# Reading a minibinder interface, mutant by mutant

The target is an ATP-grasp domain-containing protein from Hyphomicrobiales, possibly just one domain of it.

Target sequence: MLFGPLDFDFLYAIHSHAIFDGHELLTPAIAAYRGVPCLGASAPTRAISEDKVLAKQVAVSAGLDVAGHQIISSSDVDRNGFHLPGSWILKPRGGIASDAVIKVDSEADWPGALTAISDPRHEGRDFIAEEFVPGLNLTVPVVEGFPPGSLTVFQETGRPGDNVLTNEGKRGLNNTYTSAPYDGPGAKEALKATADMAAQVSPFDYARFDFRYDPATRRTVFIEVNIACNMAPASAVYRAAALHGIKYEELVAHVLTYSFRRQRKGPKASPKPASTPSKAHADRTPRAL

The site includes a strand (F10 to H15), its flanking loops, a loop around M231 and a helical surface from Y248 to R261.

Starting binder, 63 residues: MEIRKFSDDVSIVLDSDGDNAVLVDDGGIVVFGKLLEVGENYVLVKFKDPEDGEYYKMLILIL

Predicted structure:
Amino acid sequence: MLFGPLDFDFLYAIHSHAIFDGHELLTPAIAAYRGVPCLGASAPTRAISEDKVLAKQVAVSAGLDVAGHQIISSSDVDRNGFHLPGSWILKPRGGIASDAVIKVDSEADWPGALTAISDPRHEGRDFIAEEFVPGLNLTVPVVEGFPPGSLTVFQETGRPGDNVLTNEGKRGLNNTYTSAPYDGPGAKEALKATADMAAQVSPFDYARFDFRYDPATRRTVFIEVNIACNMAPASAVYRAAALHGIKYEELVAHVLTYSFRRQRKGPKASPKPASTPSKAHADRTPRAL
Amino acid sequence: MEIRKFSDDVSIVLDSDGDNAVLVDDGGIVVFGKLLEVGENYVLVKFKDPEDGEYYKMLILIL
């Protein structure tokens, strides 16, 4: 279908199953190659958001605070010599984040954790050991093209580090987590950090930016950006819009229309580049496919 | 109102006004528009851009 005649103007790809790491990059990349608008972030932005090391590097370059972390190869781990003081989270560097998340609460937990990531199903995968930052889970949903100042910080409970509930919690099928607007300590920092990180990965149409706020150290630590995040009526994205009197149909119409307009080649407007690009980027008309 | 399922997590709701909805696992977007075509792994809908008043075709591809 995507390599045949284009008898459509706009693409929305739903990825129900991850067949391989980076599967979600393929459709946006093909759409870009064919010059067809595709809902959501481009393949480069998806690649950054799916790689926990790259996302942290971009966040640091934007002035965000991130957890201390080390890359661990599942095949290269010395089970007897590797340990770190304190609390850590082991998780895959890329792909579906919740399928192998392991908490390490003390040095005694390291041998078991290293054995778990050495499982043959993880052959060739990189992991990260990420410093566990205690405190509040904050999330900031963003819908591009909404008026300035419309962002809301939510405090969530029953989320990060819970790898048994993560897939069901993210889908809302077994929703034990709660989410409420939050304006306490760390909220202003989360809003600023969201704006700074969003500028690096824009356009994405909609996303959710996740933070941990540690009241003991007063650190607001960037955890991840979730592009193609939950957009169902129960989602934080819709709940933020509803605080401003926006109905769900209006939110969806905005997201679809904003995404289509920013990408379409039509009589009414290609967005101009924000800077003086190379000659290849100065062409405001997409190449015919 | 008719419900069509593509998988346990992806379906279309058809109503008497010709509006459509797609509910997806992981909380995908519920799409509103007029149904043009349904295939094995895709839906084609017609939507109106309110800025120019023109109709466009959106392919919803289910992978």
């Amino acid at each position: 279908m995507l390599f045949g005649p284009l008898d459509f103007d706009f693409l929305y790809a739903i990825h129900s199953h991850a067949i391989f790491d980076g599967h979600e990059l393929l459709t946006p990349a093909i759409a870009a190659y064919r010059g067809v608008p595709c809902l959501g972030a481009s393949a480069p932005t998806r690649a950054i958001s799916e790689d926990k090391v790259l996302a942290k590097q971009v966040a640091v370059s934007a002035g965000l605070d991130v957890a201390g972390h080390q890359i661990i190869s599942s095949s290269d781990v010395d089970r007897n010599g590797f340990h770190l003081p304190g609390s850590w989270i082991l998780k895959p560097r890329g792909g579906i984040a919740s399928d192998a998340v392991i908490k390490v609460d003390s040095e005694a937990d390291w041998p078991g954790a290293l054995t778990a990531i050495s499982d043959p199903r993880h052959e060739g995968r990189d992991f990260i050991a990420e410093e566990f930052v205690p405190g509040l889970n904050l999330t900031v949903p963003v819908v591009e093209g909404f008026p300035p100042g419309s962002l809301t910080v939510f405090q969530e409970t029953g989320r990060p580090g819970d790898n048994v509930l993560t897939n069901e919690g993210k889908r809302g099928l077994n929703n034990t987590y709660t989410s409420a607007p939050y304006d306490g300590p760390g909220a202003k920092e989360a809003l600023k950090a969201t704006a700074d990180m969003a500028a690096q990965v824009s356009p994405f149409d909609y996303a959710r930016f996740d933070f941990r706020y540690d009241p003991a150290t007063r650190r607001t630590v960037f955890i991840e950006v979730n592009i193609a995040c939950n957009m169902a009526p129960a989602s934080a994205v819709y709940r933020a819009a509803a605080l401003h009197g926006i109905k769900y149909e209006e939110l969806v119409a905005h997201v679809l229309t904003y995404s289509f307009r920013r990408q379409r080649k039509g009589p009414k407007a290609s967005p101009k580049p924000a800077s003086t690009p190379s000659k290849a980027h100065a062409d405001r008309t997409p190449r015919a496919l | 109102m008719e419900i069509r399922k593509f998988s346990d997590d992806v379906s279309i709701v058809l109503d008497s006004d010709g509006d459509n909805a797609v509910l997806v696992d992981d909380g995908g977007i519920v799409v509103f528009g007029k149904l043009l075509e349904v295939g094995e792994n895709y839906v084609l809908v017609k939507f109106k851009d309110p800025e120019d008043g023109e109709y466009y075709k959106m392919l919803i591809l289910i992978l």

All structures and outcomes here are computer predictions, not measurements. Each mutant is built from the running best and compared with it. Substituted residues belong to the binder, and their contact partners to the target.

## Mutant 1

Q: Is D26->T + F47->H + D49->Y + Y56->L a good idea for binding? D26 has no steady partner, F47 and Y56 touch F260, and D49 pairs with R261 and R264.

A: Bad idea; predicted binding drops sharply. No reliable pose emerges, so blaming the lost aromatic rings or salt bridges is only a guess.

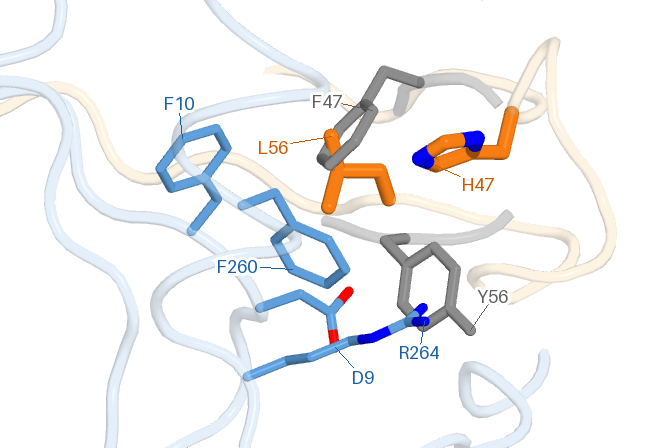
Y56->L and F47->H near target D9, F10, F260 and R264, with old side chains gray, new ones orange and target residues blue. These views use one predicted model apiece and draw its polar contacts as dashes; the text counts only contacts that most of the models share.

## Mutant 2

Q: Does V10->T + K57->E + M58->W + L59->Y undermine the running best? V10 touches I14, K57 pairs with D7, M58 meets F10 and L256, and L59 meets M1, F8 and L11.

A: Yes, severely, by prediction. The pose shifts. W58 reaches F260, but T10 loses I14, Y59 loses M1 and E57 loses the salt bridge. An acid probably suits D7 poorly.

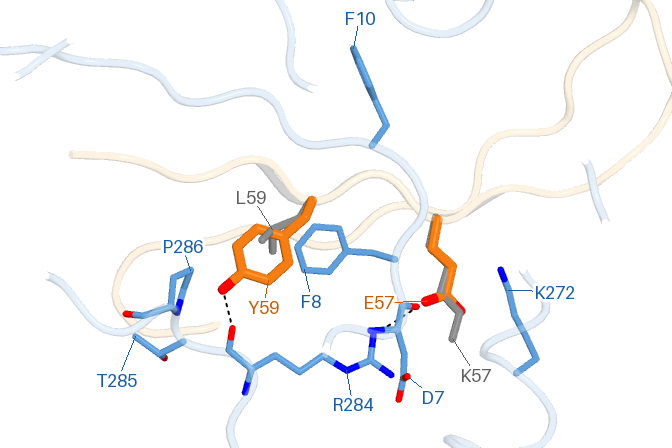
L59->Y and K57->E with target D7, F8, F10 and R284, the old binder overlaid on the new pose.

## Mutant 3

Q: What does D26->E + Y42->G + F47->A + I60->M do to binding? D26 is free, Y42 touches M1, F47 meets F10 and F260, and I60 meets Y12 and I14.

A: It greatly impairs predicted binding. E26 only grazes A232, G42 and A47 lose their partners, and M60 keeps only Y12. Less nonpolar surface is probably buried.

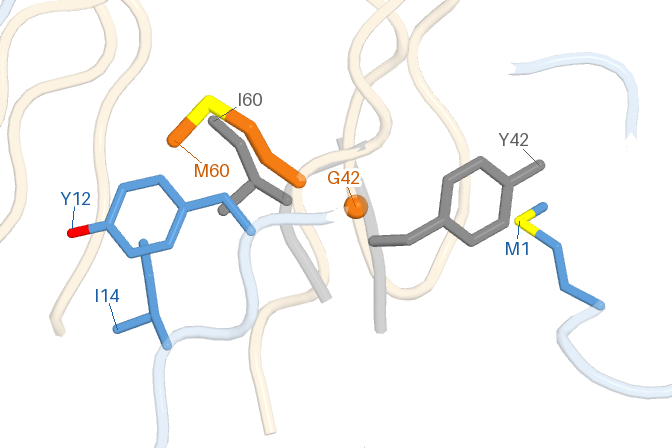
I60->M and Y42->G with target M1, Y12 and I14.

## Mutant 4

Q: Would D26->S + Y42->R help or hurt? D26 lacks a partner, and Y42 rests on M1.

A: Neither, really, in the model. S26 brushes N230 and A232, R42 brushes D7, and binder K57 loses its salt bridge. Neither that bridge nor the M1 contact seems essential.

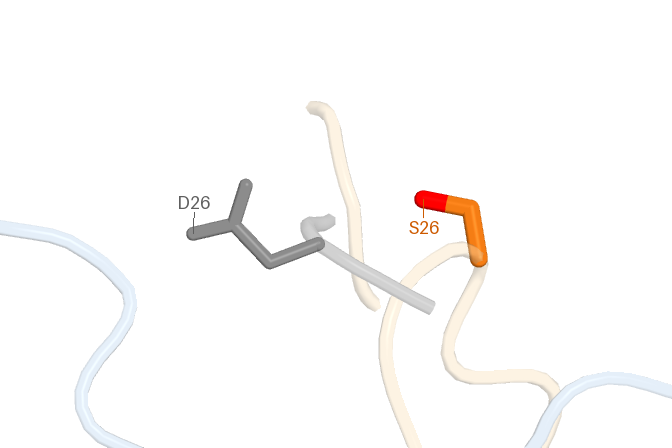
D26->S, with the old binder overlaid on the new pose.

## Mutant 5

Q: Good idea or bad idea: F47->Y + E51->Y? F47 lies against F10 and F260, and E51 against R261.

A: Neither; predicted binding holds steady. Y47 meets F10 and L256, and Y51 meets T257. Keeping a large ring at position 47 may preserve the packing. The starting design remains the running best.

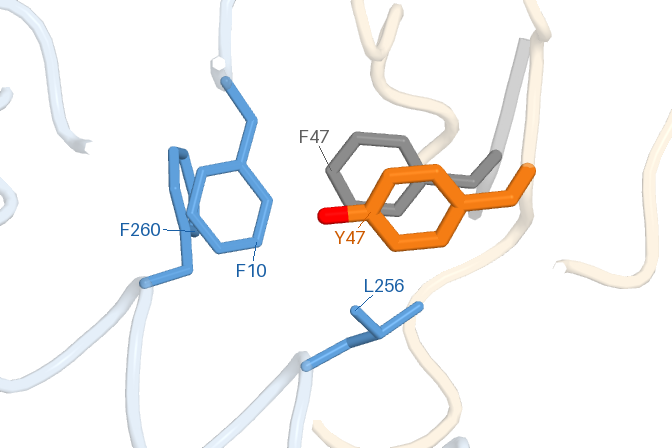
F47->Y with target F10, L256 and F260.

## Mutant 6

Q: Does I29->L + F32->N + E51->D + K57->E undermine the running best? I29 touches Y12, Y206, M231 and V252, F32 touches Y248 and E249, E51 touches R261, and K57 pairs with D7.

A: Yes, predicted binding falls. In a shifted pose, D51 pairs with R261 and E57 with R284, but L29 loses Y206 and V252, and N32 barely reaches E249. The new salt bridges apparently cannot replace the lost packing.

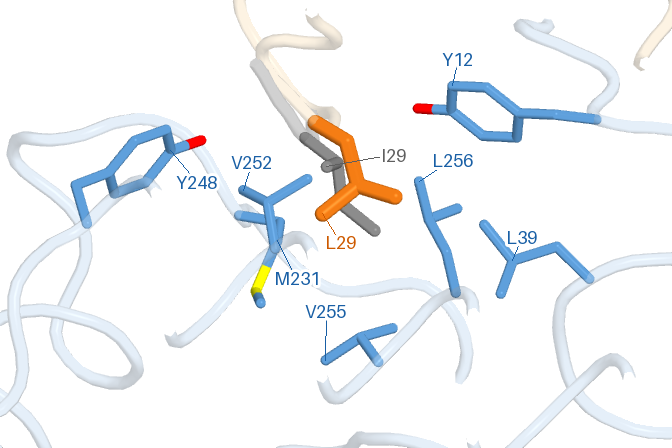
I29->L with target Y12, M231, Y248 and V252.

## Mutant 7

Q: What does D25->P + I29->L + V30->H + M58->I do to binding? D25 is free, I29 sits among Y12, Y206, M231 and V252, V30 touches Y248, and M58 meets F10 and L256.

A: It enhances predicted binding and becomes the running best. P25 reaches I14, H30 adds P233, L29 keeps all but Y206, and I58 keeps both partners. Binder V31 and F47 now touch L256. Broader nonpolar packing may explain the gain, though no single substitution can take credit.

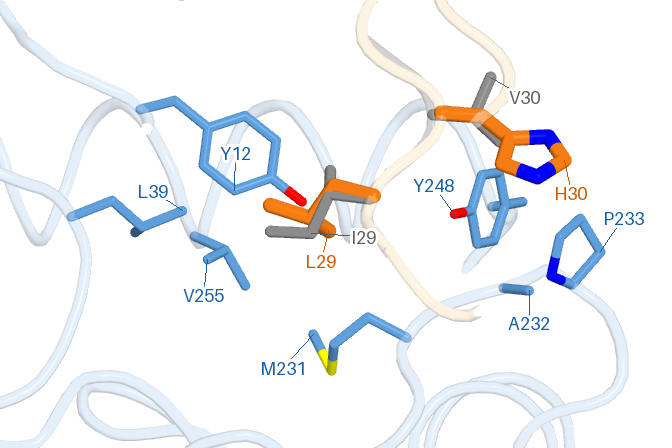
I29->L and V30->H with target Y12, M231, P233 and Y248.

## Mutant 8

Q: Would S7->Y + G28->Y + H30->K + I58->M help or hurt? S7 grazes S16, G28 hydrogen-bonds to the A232 backbone, H30 touches P233 and Y248, and I58 meets F10 and L256.

A: Hurt, and badly, the model predicts. Y7 reaches H17, K30 keeps its partners and M58 adds Y12. Y28 meets Y12, I14 and H15 but loses the A232 bond, suggesting that this loop needs glycine's small size or flexibility.

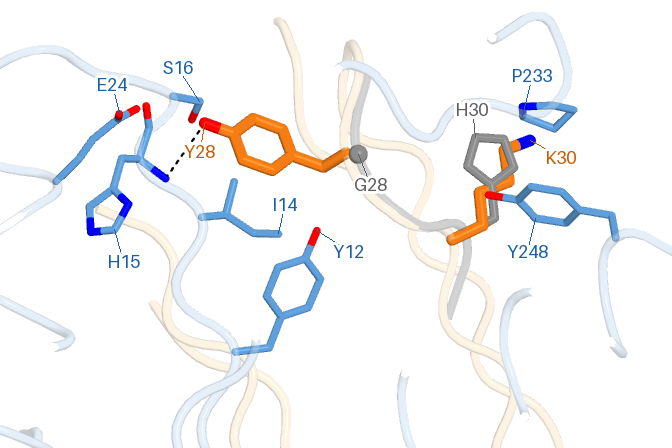
G28->Y and H30->K with target Y12, I14, H15, P233 and Y248.

## Mutant 9

Q: Is D9->F + F47->L + D52->E + L59->Y a good idea? D9 grazes S16, F47 covers A253 and L256, D52 pairs with R261, and L59 meets M1, F8 and L11.

A: Bad idea; predicted binding drops. F9 reaches H17, E52 adds R264 and Y59 keeps its partners, but L47 scarcely reaches L256. Leucine may be too small to cover the helix.

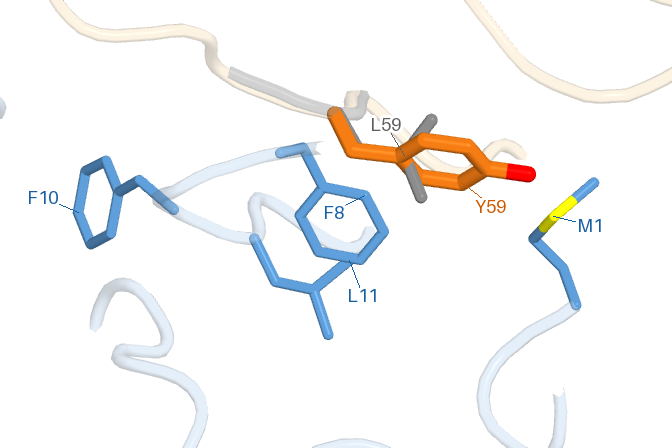
L59->Y with target M1, F8, F10 and L11.

## Mutant 10

Q: Does E51->G + I60->E undermine the running best? E51 pairs with R261, and I60 rests on Y12 and I14.

A: Yes, it weakens predicted binding. G51 loses the salt bridge, and E60 loses I14 while bringing charge to a nonpolar patch. Either could be responsible.

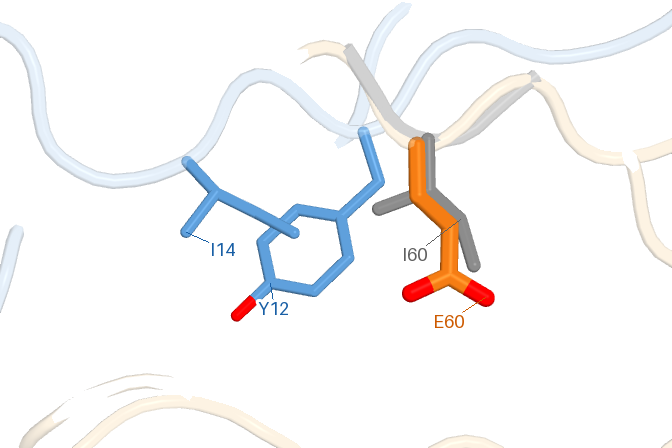
I60->E with target Y12 and I14.

## Mutant 11

Q: What does V10->A + F32->N do to binding? V10 skims I14 and S16, and F32 touches E249 and V252.

A: It strongly impairs predicted binding. Neither new residue holds a contact, and binder L29 and H30 lose M231 and P233, respectively. The larger side chains may have supported that loop.

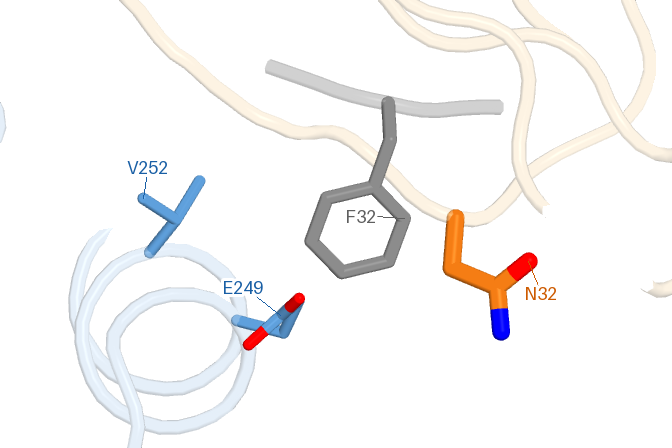
F32->N with target E249 and V252.

## Mutant 12

Q: Would L29->I + H30->M + K57->M + I58->M help or hurt? L29 touches Y12, M231 and V252, H30 touches P233 and Y248, K57 pairs with D7, and I58 meets F10 and L256.

A: Hurt, by prediction. I29 regains Y206, M30 keeps its partners, and M57 touches D7 without a salt bridge. M58 adds Y12, but binder V31 and F47 lose L256, as in mutant 8. Isoleucine at 58 may organize that packing better.

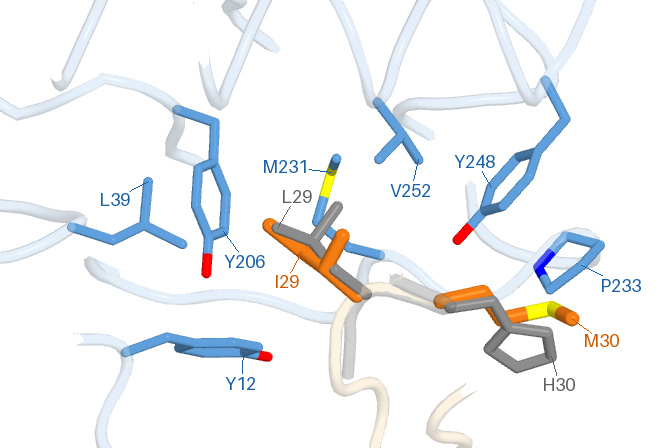
L29->I and H30->M with target Y12, Y206, M231, P233 and Y248.

## Mutant 13

Q: Good idea or bad idea: H30->V + E54->Y + L59->F + L61->N? H30 touches P233 and Y248, E54 pairs with K268, L59 meets M1, F8 and L11, and L61 touches L2.

A: Bad idea; predicted binding plunges. V30 loses P233, Y54 loses K268, F59 loses M1 and N61 loses L2. Strand hydrogen bonds survive, so backbone pairing alone seems insufficient.

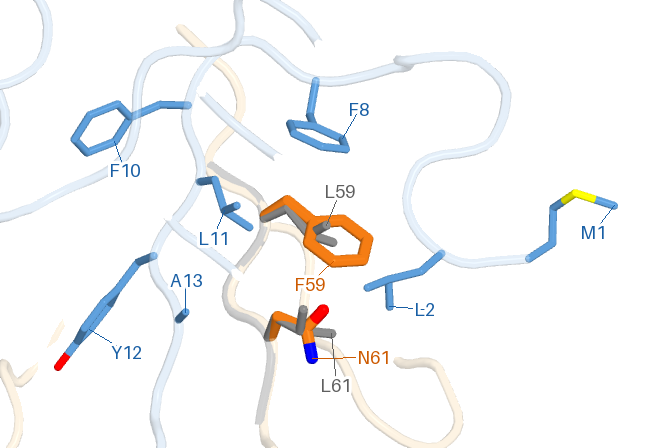
L59->F and L61->N with target M1, L2, F8, L11 and Y12.

## Mutant 14

Q: Does V22->L + D26->K undermine the running best? Neither old residue steadily touches the target.

A: No, it builds on it, improving predicted binding, and becomes the running best. The new residues also lack steady partners. Binder L23 gains Y12, while F32 loses E249 and V252. These contacts do not clearly explain the gain.

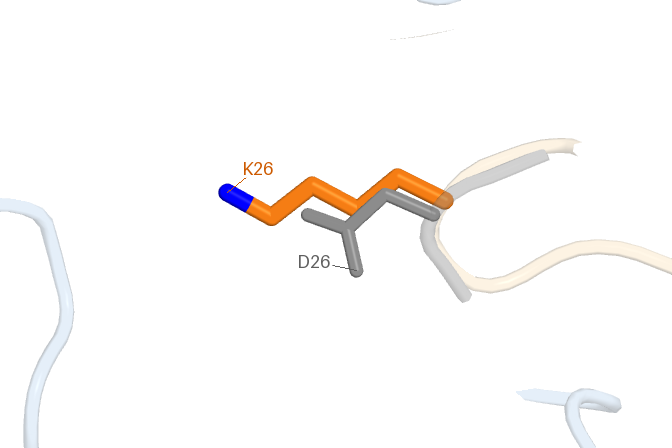
D26->K, with no target residue close enough to draw.

## Mutant 15

Q: What does L29->Y + L44->D + D49->A + L61->P do to binding? L29 touches Y12, M231 and L256, L44 grazes D7 and F8, D49 pairs with R261, and L61 pairs with the Y12 and I14 backbone.

A: It greatly impairs predicted binding. Y29 makes only glancing contacts, perhaps being too bulky. D44 has no partner, and A49 loses the salt bridge. P61, lacking an amide hydrogen, loses the Y12 bond.

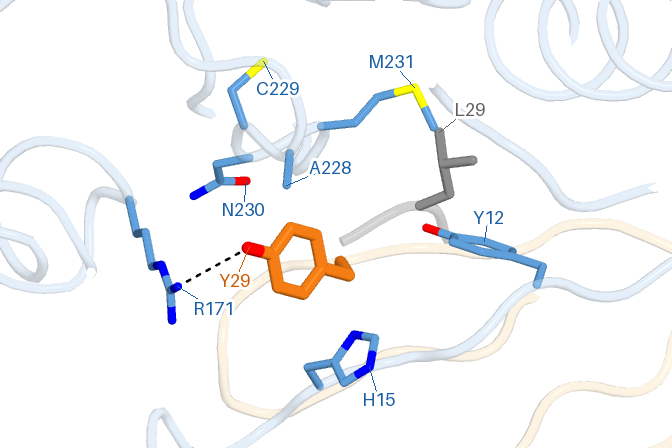
L29->Y with target Y12, A228, C229 and M231.

## Mutant 16

Q: Would G28->V + L59->M help or hurt? G28 bonds to the A232 backbone, and L59 meets M1, F8 and L11.

A: Hurt, severely, in the model. M59 keeps its partners. V28 touches I14 but loses the A232 bond, while binder L23 loses Y12 and I14. Echoing mutant 8, crowding at position 28 is the likelier cause.

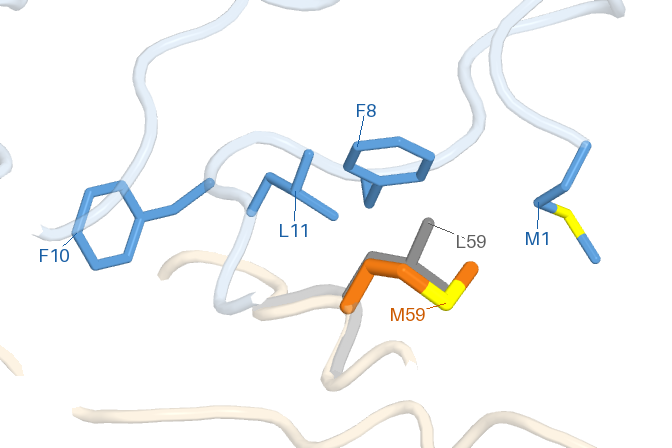
L59->M with target M1, F8, F10 and L11.

## What the target wants

The overall best is mutant 14, carrying V22->L + D25->P + D26->K + I29->L + V30->H + M58->I. It is predicted to bind far better than the start, with a confident interface.

Final sequence: MEIRKFSDDVSIVLDSDGDNALLVPKGGLHVFGKLLEVGENYVLVKFKDPEDGEYYKILILIL

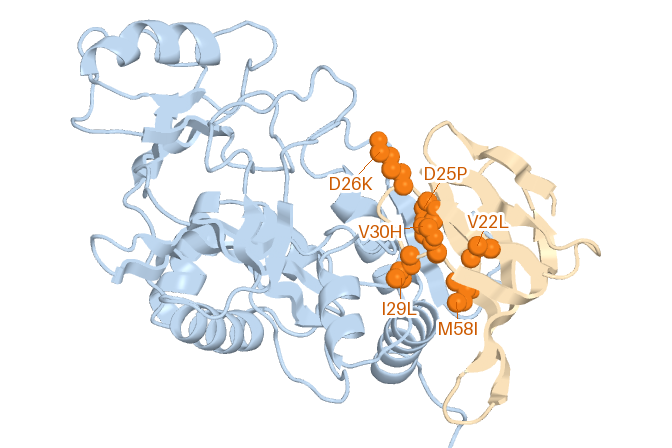
The final complex, with the target pale blue, the binder pale orange and substituted side chains as orange spheres.

Because substitutions come in groups, individual preferences remain inferences. The predictions favor a binder strand, positions 57 to 63, paired with the target backbone from D9 to S16. Its aliphatic side chains cover nonpolar patches: I58 on F10 and L256, L59 on M1, F8 and L11, I60 on Y12 and I14, and L61 on L2 and L11.

They also favor a binder loop with P25 on I14, G27 and G28 bonded to M231 and A232, L29 against Y12 and M231, and H30 against P233 and Y248. The target helix appears to suit large aromatics at binder positions 47 and 56, with acids at 49 and 52 near R261.

The predictions argue against side chains at binder position 28, aromatics at 29 or 59, asparagine at 32, smaller residues at 47, acids at 57 or 60, and proline or asparagine at 61.